Scientist: The target is the bacterial ribosomal silencing factor RsfS: MNDLSNILNKIINELDSKKAINPVVLDTKGISSFSDYFIVASMDSERGVKALSEHINLLLKKELKIETKTDGLSSPSWVIIDTGDIMIHLFHKDAREYYQLESLWSNAGKQ

The starting antibody Fv, numbered sequentially along each chain, is: VH: QVQLVQSGAEVKKPGSSVKVSCKVSGGISKAYVINWVRQAPGQGLEWMGRILVLLNSTNYAQKFQGRVTITADESTSTAYMELSSLRSEDTAVYYCARHDLKYGEDIWGQGTMVTVSS VL: DIQMTQSPSSLSASVGDRVTITCQASQDIDDYLNWYQHKPGKAPNLLISDASRLQTGVPSRFSGSGSGTHFTFTISSLQPEDIATYYCQHHDLNTPDTFGQGTKLEIK

Computed backbone of the complex, before any changes:
Amino acid sequence: MNDLSNILNKIINELDSKKAINPVVLDTKGISSFSDYFIVASMDSERGVKALSEHINLLLKKELKIETKTDGLSSPSWVIIDTGDIMIHLFHKDAREYYQLESLWSNAGKQ
Amino acid sequence: QVQLVQSGAEVKKPGSSVKVSCKVSGGISKAYVINWVRQAPGQGLEWMGRILVLLNSTNYAQKFQGRVTITADESTSTAYMELSSLRSEDTAVYYCARHDLKYGEDIWGQGTMVTVSS
Amino acid sequence: DIQMTQSPSSLSASVGDRVTITCQASQDIDDYLNWYQHKPGKAPNLLISDASRLQTGVPSRFSGSGSGTHFTFTISSLQPEDIATYYCQHHDLNTPDTFGQGTKLEIK
């Protein structure tokens, strides 16, 4: 069984190896009713967001044995990968939603 | 087709509370913002507040701070607006509106008439 | 809360006319501004988001422009079905939203 800290580290390492922009972990316990953590990162193209999403889903399924629900692959300016305990948000770096949400996330606490 | 179906009309006494429900067909997504807007007779639209579902984050208009509570229950696909300490000037049609941040879609409920009278 | 002031409060125009409505924000809101159409007996209908982004299914005679504190909404050629009250609305996830007081549009 992987503990949550180990899972977070593996996801962050994969994001770094795939050149994701500014990957961060947010502790959302007590803020979000869905997840204990958000992971947020961006890519400089929608094609990059989609490809990164597919890599992360493969990591989760193959190495970590975690089932996920993914939304937004058909419009990949913002893709959400939901693992239950961890919610992964992948944005195009210029998405309007990214900028609006980033200021809200600054109050959730960064890792 | 997504629809927002609100609870029925209500008649309330001054000093009481009202809780209006808003059922979202197809469910409530994490990317939704649920806004509550009212219109009193002969008046314009007045924004009351919203919930950002992703973060369970609420914002309220200053006028309603302390009297309004907005919630969303994803398991029942229903959002709620509760307004307390009702006065006659709270007589209005109350709308819920869903904005989908991912796709930019804006869908409104049919409105709920709330009448406050002694 | 941010104050939104529309001008004019009402106007009357003929079919085919160009109609212009303005909206002034009490502080800089970038382009976080929507335009709504509200017809009697119906729920409000979003026409334009983010100052200039025309919503799907909205006729191209509707347009919006502006940023900062001054915004303009235009109907290039007024149609009979455009009788409504029009509202600007500041929208921002970080702050309370605000509607303008509305502009009632009538056909002569």

Colleague: All structures and binding outcomes here are predicted, not measured.

Scientist: What happens with VH lysine 102 to isoleucine and VL tyrosine 32 to arginine?

Colleague: The mutant ranks worse, so the starting design stays the reference. VH Lys102 originally meets target Asp71 and Trp78, and VL Tyr32 meets target Arg96 and Gln100. The mutant cannot be placed reliably, so its contacts are unknown.

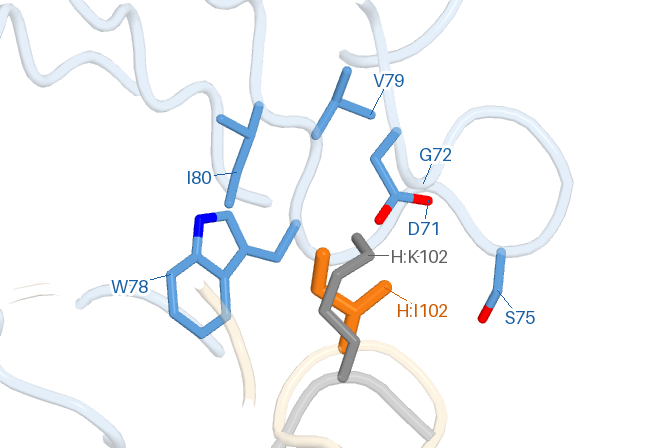
VH lysine 102 to isoleucine near target Asp71, Trp78 and Ile80, with the old side chain gray, the new orange and the target blue. These views use one predicted model apiece and draw its polar contacts as dashes; the text follows the consensus of the predictions, so the two can differ.

Scientist: And those two plus VH glycine 104 to proline and VL aspartate 30 to serine?

Colleague: Predicted affinity is far higher, and this becomes the reference. VH Ile102 gives up a hydrogen bond to the target Trp78 backbone but adds nonpolar contact with target Ile80. VL Arg32 lies against target Tyr98 and hydrogen-bonds to its backbone. Neither VH Pro104 nor VL Ser30 steadily touches the target, yet adding them reverses the outcome, perhaps by reshaping the loops.

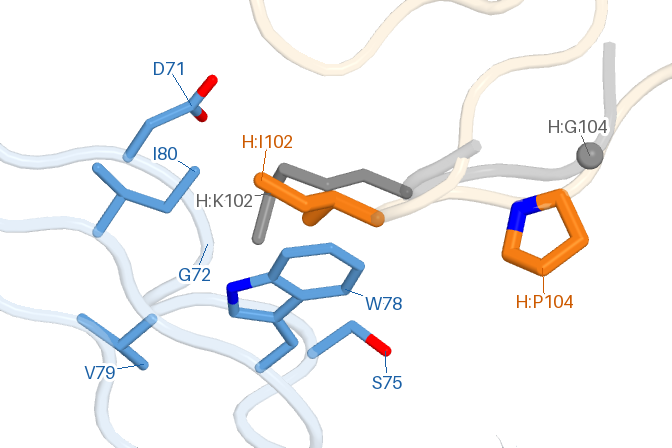
VH lysine 102 to isoleucine and glycine 104 to proline, near target Asp71, Trp78 and Ile80.

Scientist: What about VL arginine 32 to lysine?

Colleague: Computed binding goes down sharply. Lysine keeps the charge but only grazes target Tyr98 and loses the backbone hydrogen bond. Arginine's longer reach and flat guanidinium group probably matter more than charge alone.

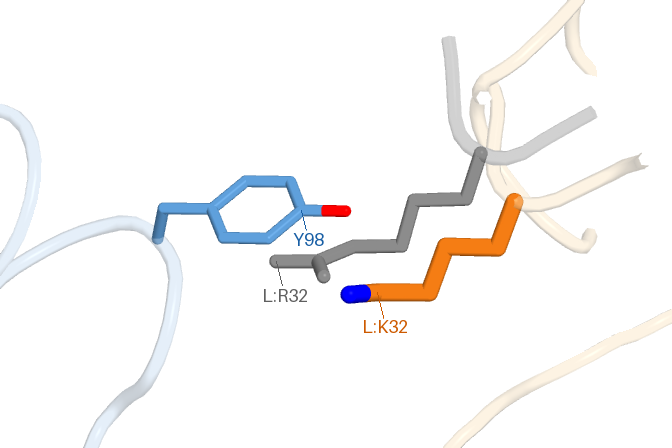
VL arginine 32 to lysine, beside target Tyr98.

Scientist: VH valine 53 to proline?

Colleague: It ranks better and is carried forward. Valine has no steady contact in the reference, whereas proline's ring rests on target Phe34. VH Leu54 also reaches that residue and VH Ala31 regains target Trp78, though other contacts go. Proline may hold the loop in a suitable shape.

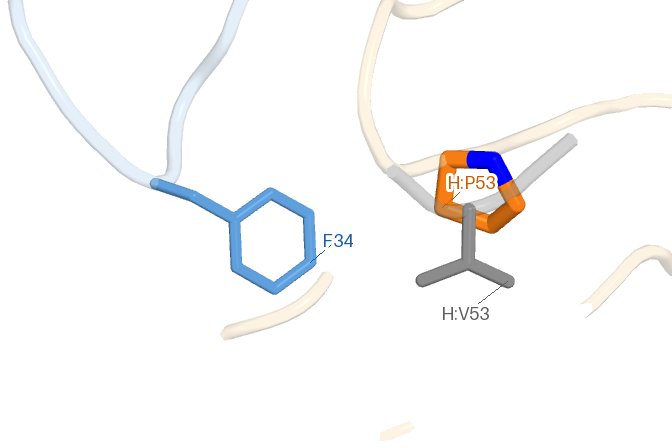
VH valine 53 to proline, beside target Phe34.

Scientist: How does VH alanine 31 to tyrosine fare?

Colleague: It is predicted to destabilize the complex greatly. Alanine sits against target Trp78; tyrosine instead meets target Asp71, Ile80 and Met87, while VH Leu54 and Leu55 lose target Phe34 and Leu101, respectively. The bulky ring seems to disturb its neighbors' packing.

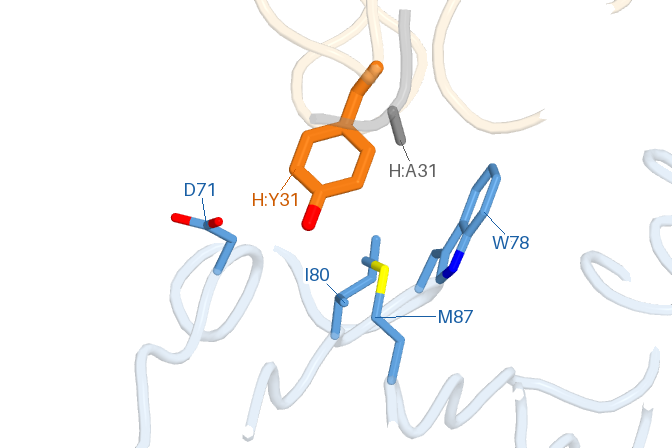
VH alanine 31 to tyrosine, among target Asp71, Trp78, Ile80 and Met87.

Scientist: Take VH proline 53 to valine, isoleucine 102 to lysine and proline 104 to glycine, with VL arginine 32 to tyrosine.

Colleague: That ranks far worse. The antibody shifts, regaining a salt bridge to target Arg96 but losing contacts with target Ile80, Tyr98, Leu101 and Trp105. Only VL Ser30 still differs from the start, so it cannot deliver the gains alone.

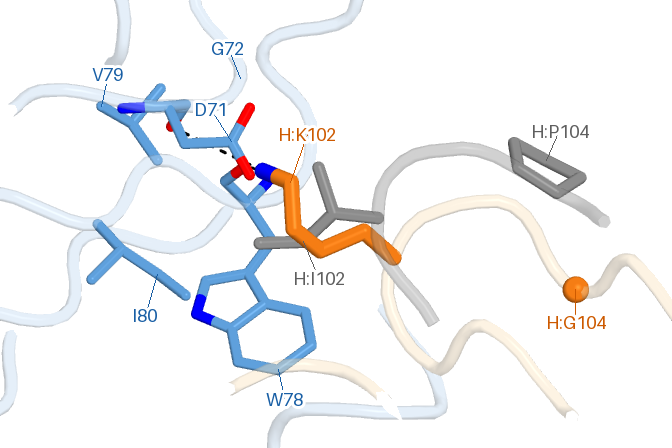
VH isoleucine 102 to lysine and proline 104 to glycine, near target Asp71, Trp78 and Ile80.

Scientist: And VH isoleucine 28 to threonine, isoleucine 102 to proline and proline 104 to glycine, with VL arginine 32 to tyrosine?

Colleague: Predicted affinity is much lower, with no dependable binding geometry. Losing VH Ile102 against target Trp78 and Ile80, or VL Arg32 against target Tyr98, could contribute, but the effects cannot be separated.

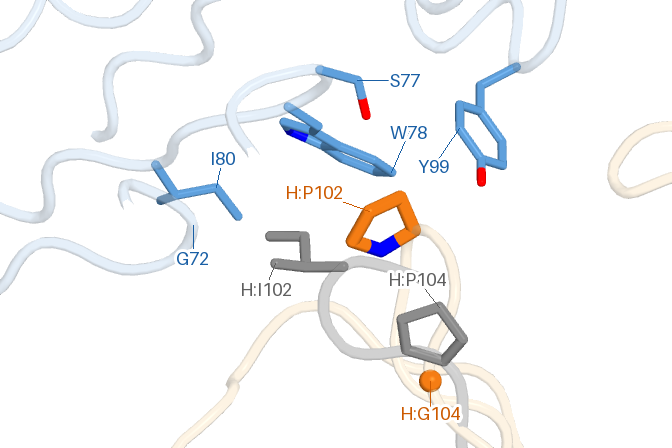
VH isoleucine 102 to proline and proline 104 to glycine, overlaid on the reference pose near target Trp78 and Ile80.

Scientist: What about VH tyrosine 103 to asparagine with VL asparagine 94 to tyrosine?

Colleague: Computed binding drops steeply. VH Asn103 hydrogen-bonds to target Asp71 but lacks tyrosine's packing there and its bond to the target Gly72 backbone. VL Tyr94 adds contact with target Gln100 and Ser103, yet the antibody moves and loses hydrogen bonds to target Tyr98. Either replacement could be responsible.

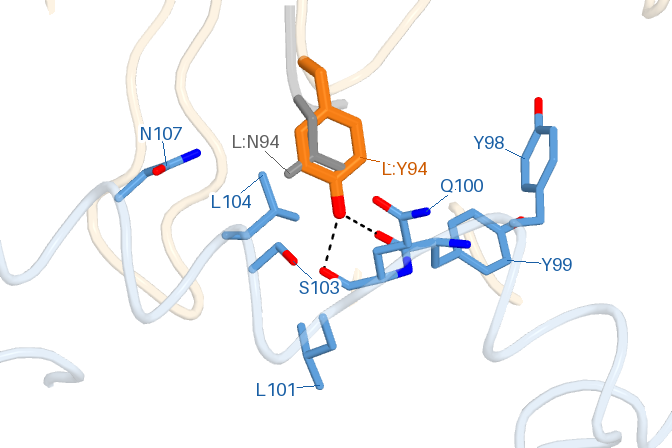
VL asparagine 94 to tyrosine, near target Tyr99, Gln100, Ser103 and Leu104.

Scientist: VH serine 29 to aspartate and leucine 55 to asparagine?

Colleague: The pair ranks far worse and has no trustworthy placement. In the reference, VH Leu55 nestles among target Ile31, Phe38, Leu101, Leu104 and Trp105, a hydrophobic patch that polar asparagine should suit poorly. VH Ser29 touches target Asp71, which might repel an aspartate.

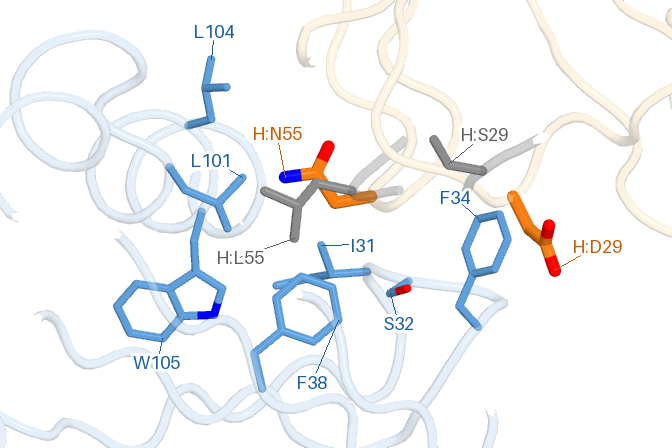
VH leucine 55 to asparagine and serine 29 to aspartate, overlaid on the reference pose with target Phe38, Leu104 and Trp105.

Scientist: What do VH leucine 52 to phenylalanine and VL asparagine 94 to glutamine do?

Colleague: They are predicted to stabilize the complex, and both enter the reference. Phenylalanine presses against target Leu101 and Leu104, which leucine only brushes. Glutamine, one carbon longer than asparagine, keeps the hydrogen bond to the target backbone at Tyr99 and adds another at Gln100.

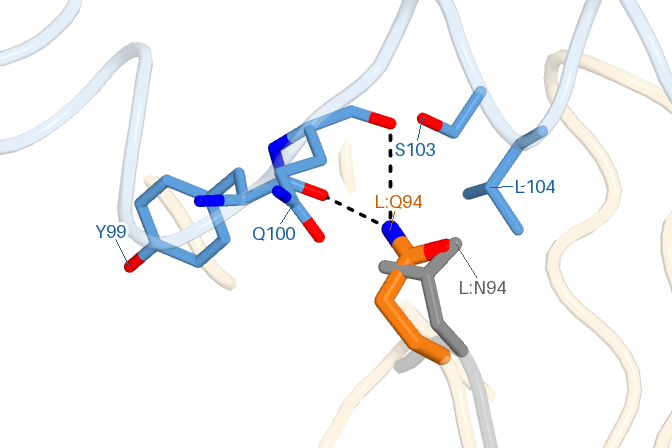
VL asparagine 94 to glutamine, near target Tyr99, Gln100 and Leu104.

Scientist: Consider VH lysine 30 to isoleucine, proline 53 to valine and asparagine 56 to tyrosine, with VL aspartate 50 to arginine.

Colleague: Predicted affinity is far lower, and the pose is uncertain. The mutant gives up VH Lys30's salt bridge to target Asp82, VH Pro53's fit against target Phe34 and VL Asp50's hydrogen bond to target Tyr98. Any of these might matter.

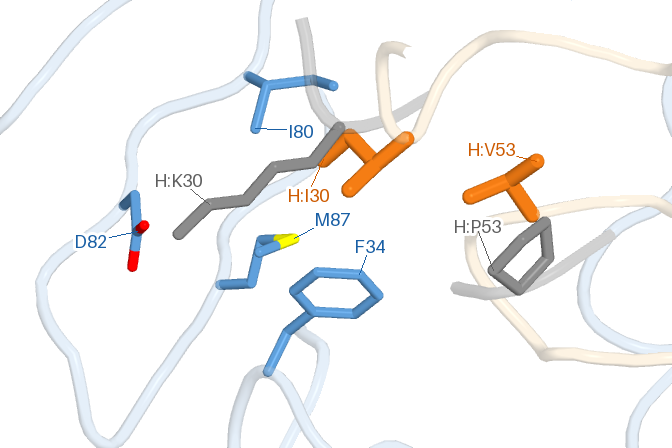
VH lysine 30 to isoleucine and proline 53 to valine, near target Phe34 and Asp82.

Scientist: And VH serine 29 to glycine, phenylalanine 52 to valine and asparagine 56 to glycine, with VL leucine 93 to glutamate?

Colleague: It ranks far worse, without a reliable model of the complex. VH Phe52 and VL Leu93 both cover target Leu104, so shrinking one and charging the other plausibly spoils that packing. The glycines may also loosen the loops.

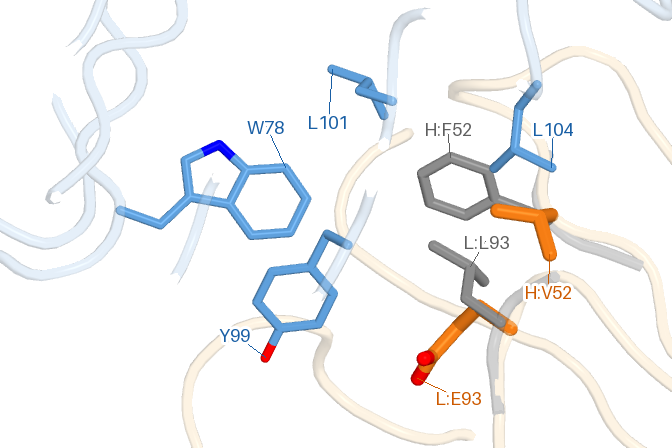
VL leucine 93 to glutamate and VH phenylalanine 52 to valine, overlaid on the reference pose near target Leu101 and Leu104.

Scientist: VL leucine 93 to tyrosine, alone?

Colleague: Computed binding goes far down. Leucine rests on target Leu104, where a larger ring with a polar tip may not fit, although the mutant's pose is too uncertain to show this.

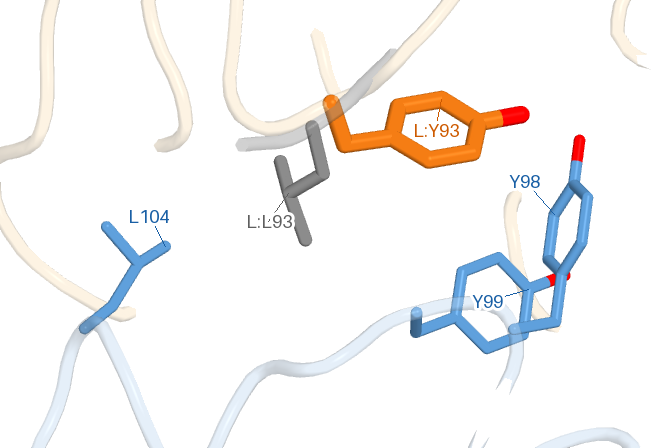
VL leucine 93 to tyrosine, near target Tyr98, Tyr99 and Leu104.

Scientist: How about VH isoleucine 28 to valine and phenylalanine 52 to leucine?

Colleague: Predicted affinity is about unchanged, and the reference stays. Contact with target Leu101 and Leu104 thins, while VH position 28 trades a faint touch on target Asp71 for a backbone hydrogen bond to target Lys69. Either these effects offset each other, or VL Gln94 may explain much of the earlier paired gain.

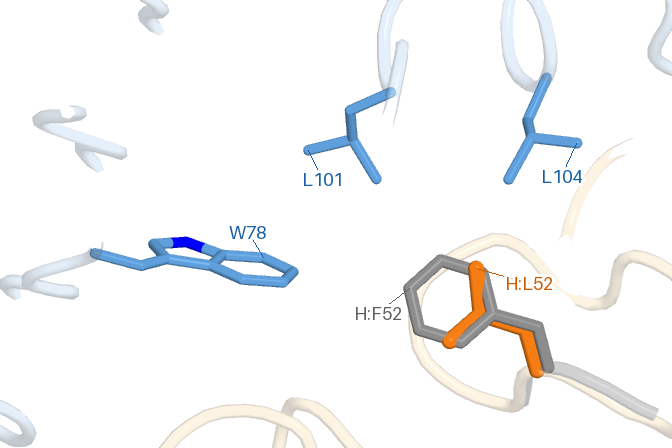
VH phenylalanine 52 to leucine, near target Trp78, Leu101 and Leu104.

Scientist: VL arginine 32 to glutamate?

Colleague: This is predicted to destabilize the complex severely, leaving no clear pose. Glutamate's side chain cannot donate arginine's hydrogen bond to the target Tyr98 backbone. Since lysine also fares badly, charge reversal is probably not the whole explanation.

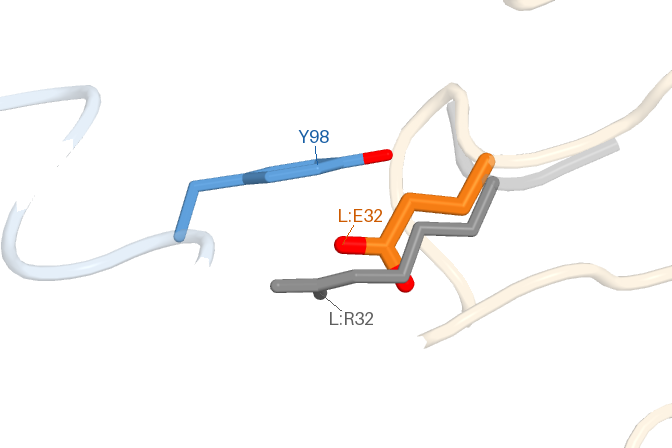
VL arginine 32 to glutamate, overlaid on the reference pose beside target Tyr98.

Scientist: What of VH isoleucine 28 to threonine and isoleucine 102 to proline, with VL histidine 91 to glycine and glutamine 94 to arginine?

Colleague: The mutant ranks worse. VH Pro102 keeps target Trp78 but exchanges target Asp71 and Ile80 for Tyr99, and neighboring VH Tyr103 loses its hydrogen bonds. VL Arg94 lacks glutamine's bonds to the target backbone. These losses seem likelier causes than the other two positions, which hardly touch the target.

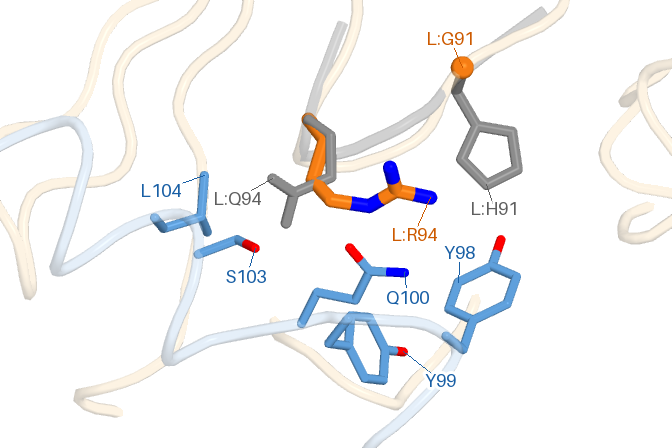
VL glutamine 94 to arginine and histidine 91 to glycine, near target Tyr98, Gln100 and Leu104.

Scientist: And VH lysine 30 to glutamate, phenylalanine 52 to glycine, leucine 54 to tyrosine and leucine 55 to valine?

Colleague: Computed binding goes down heavily, and no convincing pose emerges. Glutamate may repel target Asp82, lysine's former partner. The other replacements resize side chains covering target Phe34, Phe38, Met87, Leu104 and Trp105, probably disrupting their fit.

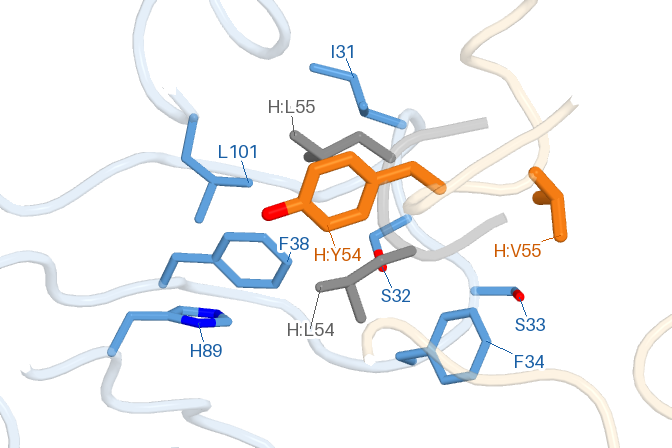
VH leucine 55 to valine and leucine 54 to tyrosine, overlaid on the reference pose near target Phe34 and Phe38.

Scientist: Which design ranks best overall?

Colleague: The one carrying VH Phe52, Pro53, Ile102 and Pro104 with VL Ser30, Arg32 and Gln94. It ranks far better than the start, with a confidently predicted interface: VH: QVQLVQSGAEVKKPGSSVKVSCKVSGGISKAYVINWVRQAPGQGLEWMGRIFPLLNSTNYAQKFQGRVTITADESTSTAYMELSSLRSEDTAVYYCARHDLIYPEDIWGQGTMVTVSS VL: DIQMTQSPSSLSASVGDRVTITCQASQDISDRLNWYQHKPGKAPNLLISDASRLQTGVPSRFSGSGSGTHFTFTISSLQPEDIATYYCQHHDLQTPDTFGQGTKLEIK

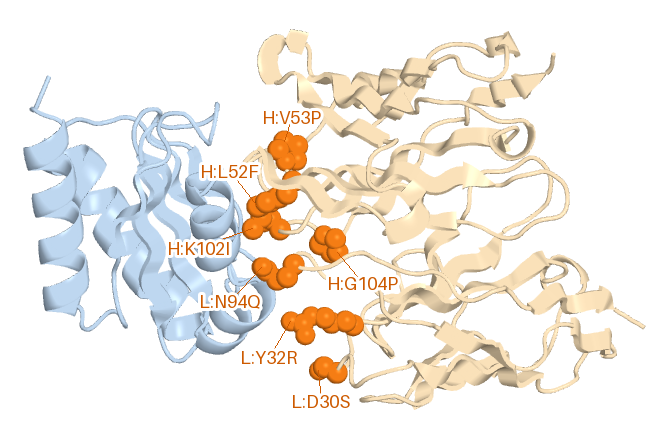
The final complex, with the target pale blue, the binder pale orange and side chains differing from the start as orange spheres.

Scientist: So what does this target want from a binder?

Colleague: The predictions favor closely fitted nonpolar side chains. VH Pro53, Leu54 and Leu55 cover the target's Phe34, Phe38 and Trp105 patch. Small VH Ala31 and branched VH Ile102 meet target Trp78, and VL Leu93 meets target Leu104. VH position 52 appears to accept phenylalanine or leucine.

Around that core, they favor specific polar partners: VL Arg32 and Asp50 for target Tyr98, VL Gln94 for the target backbone at Tyr99 and Gln100, VH Tyr103 for target Asp71 and Gly72, and VH Lys30 for target Asp82. VH Pro104 and VL Ser30 may help indirectly.

The clearest things to avoid are tyrosine at VH 31 or VL 93, and lysine or glutamate at VL 32. Combined mutants also argue, less directly, against polar residues on the hydrophobic patches, acidic residues facing the target's aspartates and proline at VH 102.